Fitting a minibinder to a helical face of HypA

The site on the hydrogenase maturation factor HypA from Actinomycetes poses a problem of mixed chemistry. Valines, a leucine and a tyrosine lie among charged and polar groups on a largely helical surface, so a binder has to cover the greasy parts without stranding the polar ones. Every structure and binding outcome here is computed, with no affinity measurement behind it.

Target sequence: MHELSLCRSIAGIATRAAGGRRVERVQLDVGHLRQVVPETLVYCWGVVCEQTPQLAGSRLDVTSIPAVLDCRRCGAETTLTGLPIIVCSACGTNDVAVRSGEEFLVRSMDVATTEGYDRDG

Starting 68-residue minibinder: GLPTKKEMEELERLIERVMNHPRKRKKGRRLISSFLRFYEKNKHKSSMSERDWVNLFKDLLEWDLEQQ

This is the structural model for those sequences.
């Protein structure tokens, strides 16, 4: 489903980016509007990593990015703290731009610093 | 929401396949046990519905069977 499918996608990104090195940590930014349950995502990561040797024992660190809207009508900034109702809190218009809150991004990874034991092969 | 009868029957069949897998049933039993602990710890404080929990469990079991 969504969290497991997302973790499988992140695992693909991480293994490709690590270039054969062992992955120790993945830093993920997830926007509030993605409607992801962070504890479920972290649980699913553990399950995926048990079956992926390059990721075994790695940590998924999730940073939730707030949803912030810029009103095109009145210029006010709205930060959504609960329900994802995309309207300006000052004037009620839906003519807004989403500045943040839609992120799904691997910001950084920690990989093993030297995997030189198999330099020949 | 609540899972349908069909969804529950599918889950039951998946559990049986994982529990009795000829080569990896120990791993499958560990996955089931791990998931049930996670569910019990989080069911009252999570925004996930009972149907969401059932569907996650099915997804995990299907993926476990696929990893051969």
């Amino acid at each position: 489903m969504h969290e497991l499918s997302l973790c499988r996608s992140i695992a693909g990104i991480a293994t490709r980016a690590a270039g054969g090195r062992r992955v120790e940590r993945v830093q993920l930014d997830v926007g509030h509007l993605r409607q992801v349950v962070p504890e479920t995502l972290v649980y699913c990561w553990g399950v995926v990593c048990e079956q992926t040797p390059q990721l075994a024992g790695s940590r998924l660190d999730v940073t939730s990015i707030p949803a912030v809207l810029d009103c095109r009508r009145c210029g006010a900034e709205t930060t959504l703290t609960g329900l994802p109702i995309i309207v300006c809190s000052a004037c009620g218009t839906n003519d807004v731009a989403v500045r943040s809150g839609e992120e799904f991004l691997v910001r950084s990874m920690d990989v093993a610093t030297t995997e030189g034991y198999d330099r020949d092969g | 929401g609540l899972p349908t009868k069909k969804e529950m029957e599918e889950l039951e069949r998946l559990i049986e396949r994982v529990m009795n897998h000829p080569r990896k049933r120990k791993k499958g039993r560990r996955l089931i046990s791990s998931f049930l602990r996670f569910y019990e710890k989080n069911k009252h404080k999570s925004s996930m519905s009972e149907r969401d929990w059932v569907n996650l469990f099915k997804d995990l079991l299907e993926w476990d069977l696929e990893q051969q």

The binder starts out docked mainly through its second and third helices. Helix 2 runs past target E39, T40, Y43 and V47, while helix 3 reaches target M1, L4, R8, V48 and Q51. Each design is made from the running best and compared with it. Residues belong to the binder unless I assign them to the target.

1. The predicted affinity conferred by F38->Y + L56->F + E66->Q trails that of the running best by a long way. Originally, F38 lies against target E39, T40 and Y43, L56 touches target T40, and E66 forms a salt bridge with target R8. The variant has no reliable placement. Added bulk and a lost charge are both suspects, but I cannot separate them.

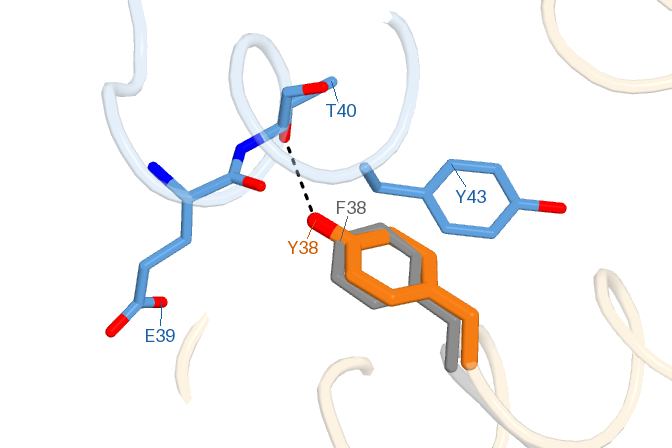
F38->Y beside target E39, T40 and Y43, with the old side chain gray, the new one orange and target residues blue. Dashes in these pictures mark polar contacts in a single prediction; the discussion ignores those that don't recur across predictions.

2. S34->L likely makes the binder much looser than the running best. The small serine in helix 2 hydrogen-bonds to target Y43, and with leucine there no convincing complex forms. Leucine has no hydroxyl and needs more room, and either could matter.

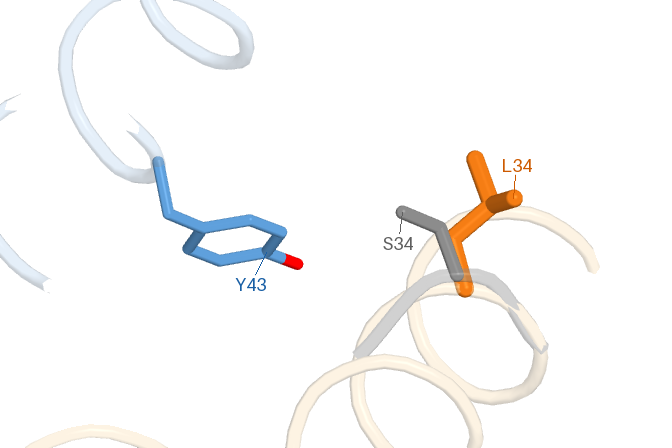
S34->L next to target Y43.

3. If I had to sum up the prediction for W53->F in a word, it would be better. Neither ring makes steady contact with the target from this helix 3 position. Elsewhere, F35 gains packing against target Y43 and F38 loses target E39. The smaller ring may let the helices settle differently, though that is an inference. This becomes the running best.

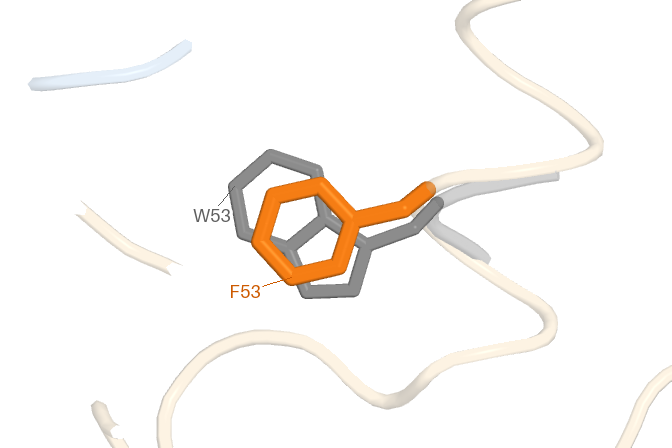
W53->F, with no target residue near enough to draw.

4. The model's verdict on S34->V + F35->I + S47->M is severely impaired binding. S34 and F35 both engage target Y43, and S47, in the loop, touches target V37. No dependable pose survives. The serine hydroxyl is gone again, but two other changes share the suspicion.

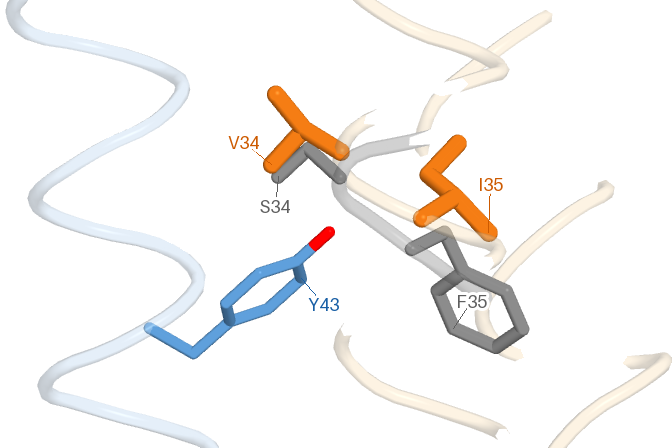
S34->V + F35->I around target Y43.

5. F38->Y + S47->D + L56->I goes down as likely far looser than the running best. The original residues cover target V37, T40 and Y43, whereas the variant cannot be placed with confidence. Tyrosine at 38 has now appeared in two large predicted losses, though never alone.

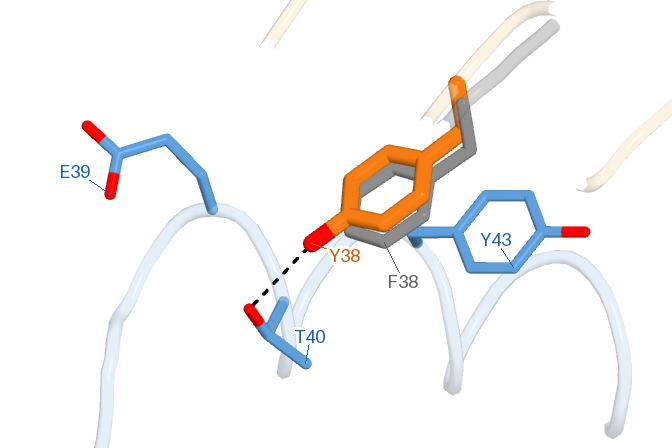
F38->Y against target E39, T40 and Y43.

6. Judged against the running best, the F35->L variant's predicted hold on the target is looser. Leucine keeps both the backbone hydrogen bond and the packing with target Y43, and F38, L60 and Q67 even gain contacts. The contacts therefore don't explain the loss; perhaps a flat aromatic ring simply fits here better.

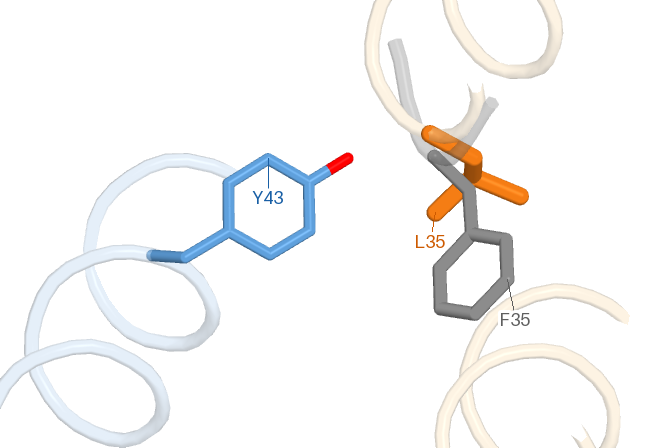
F35->L beside target Y43.

7. The computed affinity conferred by L60->F falls far below that of the running best. L60, in helix 3, sits against target L4 and V47, and phenylalanine leaves no trustworthy pose. Since both side chains are hydrophobic, I infer that size or shape matters here.

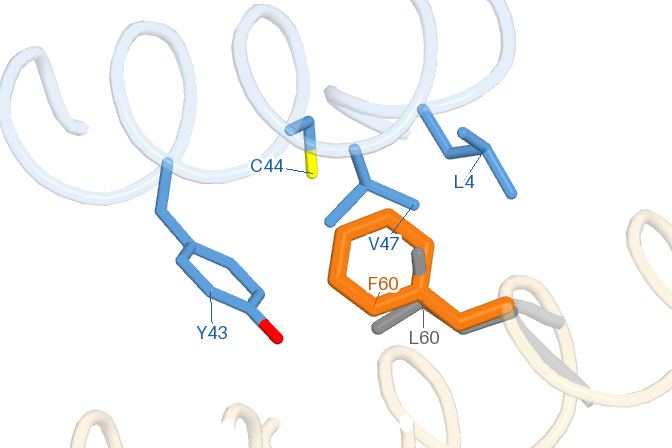
L60->F laid onto the earlier design's pose, among target L4, Y43, C44 and V47.

8. L31->I + F35->M + S47->D likely makes a much looser binder. I31 only grazes target V47, where leucine packed, and M35 keeps the backbone hydrogen bond to target Y43 but not the packing. D47 still touches target V37 while bringing a negative charge close to target E39. M48 also loses target T40. Thinner packing and repulsion plausibly outweigh the contacts gained by F38, L56 and L60.

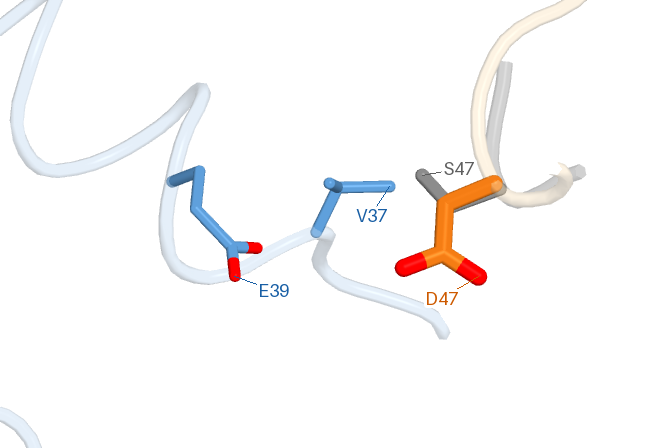
S47->D near target V37 and E39.

9. In a word, S33->R + W63->F + D64->I is predicted to be better. F63 gives up tryptophan's contact with target L4 but keeps target R8, V47, V48 and Q51, so a smaller ring appears sufficient. Position 33 has no steady contact before or after, and I64, like the aspartate, only brushes target Q51. F38, D59 and L60 gain packing on target E39, M1 and Y43, respectively. No change can claim the credit alone, and all three carry forward.

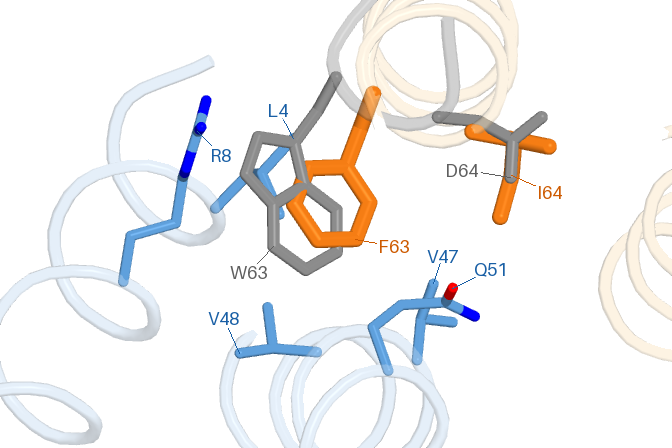
W63->F + D64->I facing target L4, R8, V47, V48 and Q51.

10. For S47->P + K58->I + D59->E, the model gives improved binding. Proline packs against target V37, which serine was by now only skimming, and its nonpolar ring is a reasonable partner for valine. E59 keeps the packing on target M1 but drops aspartate's hydrogen bond to that backbone. Position 58 makes no steady contact either way. R30 gains a salt bridge with target E50, while L56 loses target T40. The three changes, individually unresolved, enter the running best.

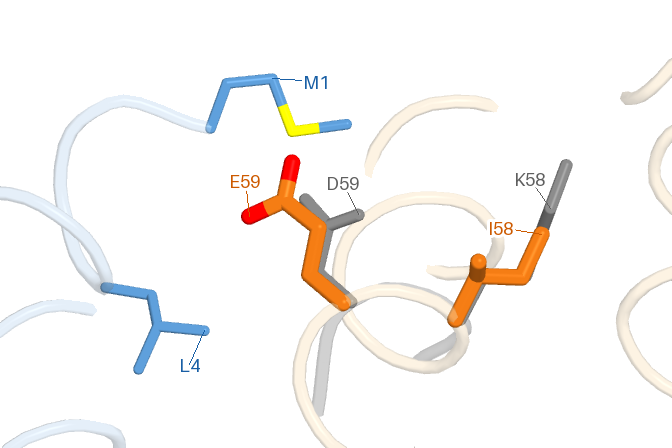
D59->E + K58->I, with target M1 and L4.

11. I would enter E59->P + L60->Q + I64->Y as likely far looser than the running best. The binder shifts to a different pose. P59 trades target M1 for I13 and R16; Q60 leaves target L4, Y43 and V47 for I13 and V106, hydrogen-bonding to the latter's backbone; Y64 loses target Q51. Proline within a helix and a polar group in place of a packed leucine could each unsettle the original fit.

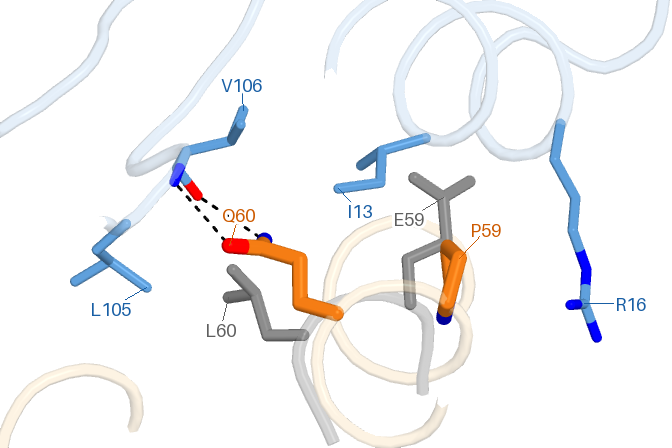
L60->Q + E59->P near target I13, R16, L105 and V106, with the old binder laid onto the new pose.

12. Against the running best, the K27->A variant's modelled hold is about the same. Lysine hydrogen-bonds to target Q51 from helix 2, and alanine hardly reaches it. That bond seems to contribute little, perhaps because water can replace it. The running best keeps K27.

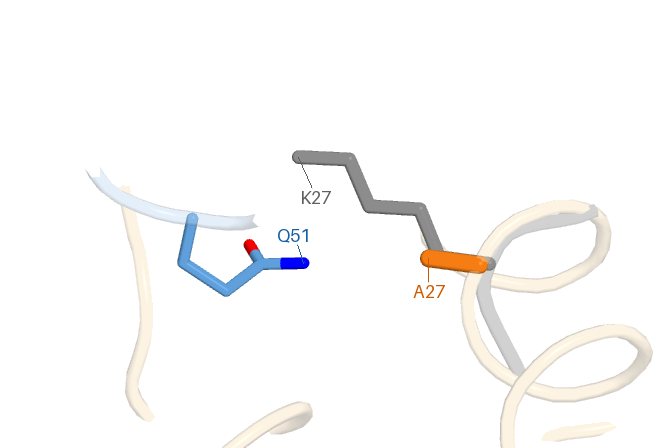
K27->A beside target Q51.

13. The expected affinity conferred by F35->V + F38->L + F63->L is far below that of the running best. These rings cover a stretch from target E39 through Y43 to Q51, and their smaller aliphatic replacements yield no credible complex. Hydrophobicity alone seems insufficient, though I cannot apportion the loss.

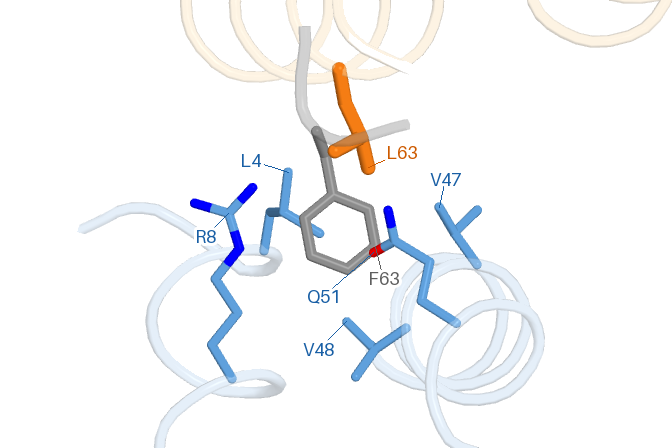
F63->L among target L4, R8, V47, V48 and Q51.

14. F35->M + F38->W + Q67->H likely loosens binding greatly. M35 retains both interactions with target Y43, W38 keeps target T40 and Y43 but loses E39, and H67 scarcely meets target Q51, where glutamine packed. K27's hydrogen bond and I64's packing with target Q51 disappear, as does S34's packing on target Y43. E59 gains a hydrogen bond to the target M1 backbone, but overall the fit looks subtly dislodged.

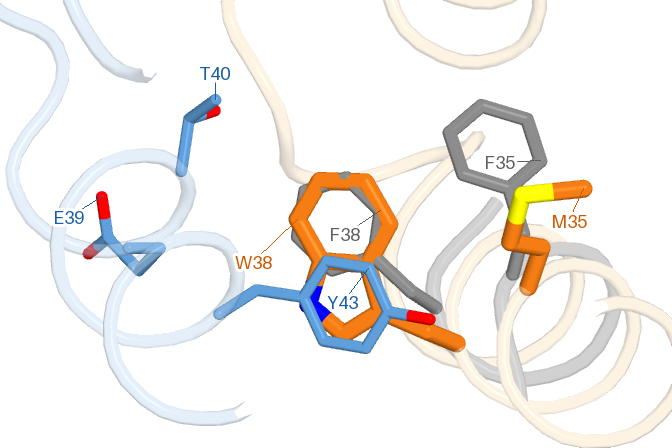
F38->W + F35->M against target E39, T40 and Y43.

15. My word for the predicted effect of K26->R is neutral. Neither residue steadily contacts the target from this helix 2 position, and the charge is conserved. I64 loses its packing on target Q51 at no evident cost. The change is not kept.

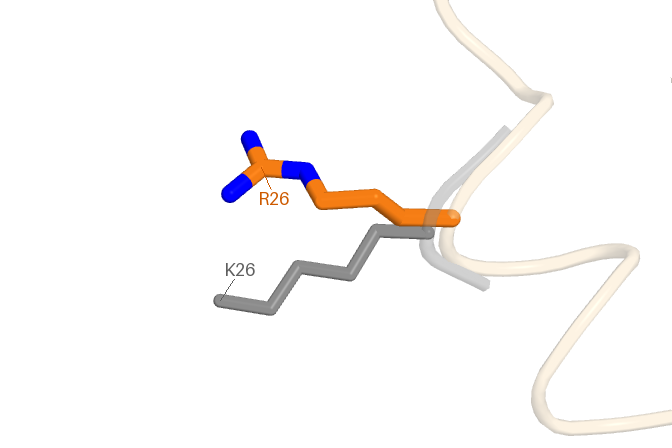
K26->R, with no target residue close enough to show.

16. Modelling F38->Q + E59->Y + F63->Q gives badly impaired binding. The rings over target Y43 and V47 become polar amides, the residue on target M1 grows bulkier, and no pose can be trusted. Lost nonpolar coverage is a plausible cause, although the tyrosine may contribute.

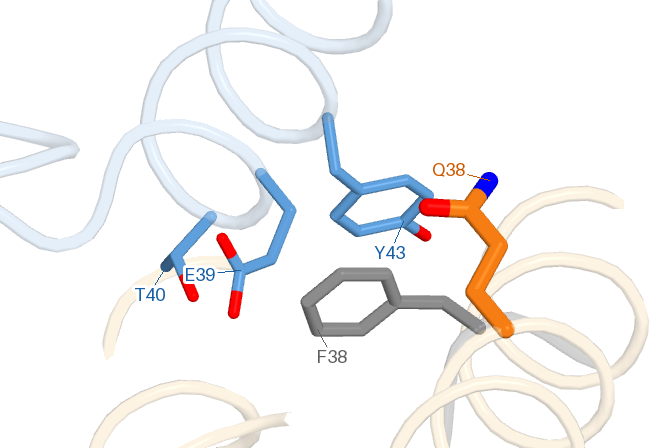
F38->Q laid onto the earlier design's pose, beside target E39, T40 and Y43.

17. K5->R comes out as likely on par with the running best. This helix 1 position has no steady target contact with either basic residue, so little effect is unsurprising. K5 stays.

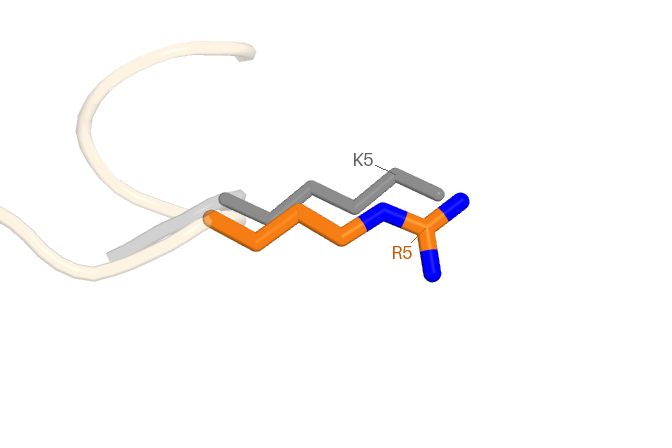
K5->R, with no target residue within drawing range.

18. Next to the running best, the P47->S + E59->W + Q67->E variant's predicted hold is far looser. Serine only skims target V37, where proline packed. W59 and E67 still touch target M1 and Q51, respectively, but S34 loses packing on target Y43 and I64 on target Q51. These modest differences don't fully explain so large a drop.

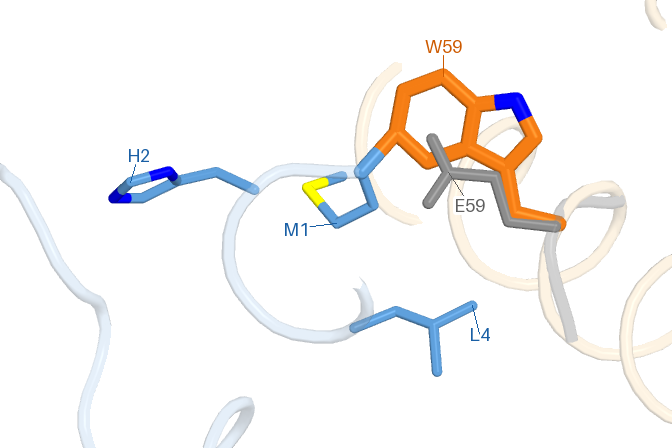
E59->W near target M1, H2 and L4.

19. The predicted affinity conferred by K43->R roughly equals that of the running best. Binder position 43, in helix 2, makes no steady target contact before or after, and its charge is unchanged. The lysine is retained.

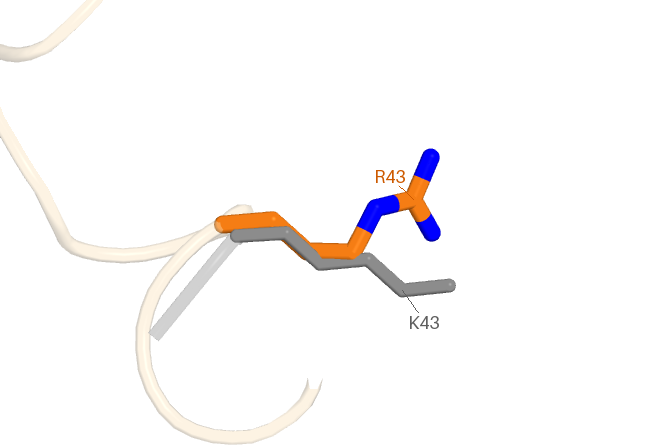
K43->R, with no target residue nearby to draw.

The best overall is design 10, carrying S33->R + S47->P + W53->F + K58->I + D59->E + W63->F + D64->I. It has a confidently modelled interface and is predicted to bind far better than the start.

Final sequence: GLPTKKEMEELERLIERVMNHPRKRKKGRRLIRSFLRFYEKNKHKSPMSERDFVNLFIELLEFILEQQ

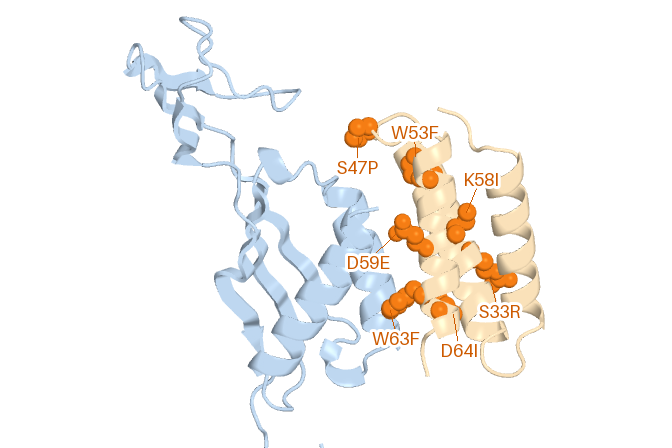
The final complex, with the target pale blue, the binder pale orange and side chains that differ from the start as orange spheres.

The predictions favor closely fitted nonpolar side chains around target Y43 and V47, with polar partners alongside. Single changes give the clearest guidance: a small hydrogen-bonding serine at 34, phenylalanine over leucine at 35, and leucine over phenylalanine at 60. They also favor phenylalanine at 53, despite its lack of steady target contact.

Grouped changes give softer support to leucine at 31 on target V47, phenylalanine at 38 across target E39, T40 and Y43, phenylalanine at 63 over target V47 and V48, and proline at 47 on target V37. The best design also has E59 on target M1 and salt bridges from R30 to target E50 and E66 to target R8, none tested alone. K27's hydrogen bond looks dispensable, and lysine-to-arginine swaps away from the interface offer no predicted gain.

The predictions argue against extra bulk at 34 or 60 and, less certainly, against replacing the rings at 38 and 63 with aliphatic or polar groups, enlarging 38, putting proline in helix 3, or placing an acid at 47 near target E39.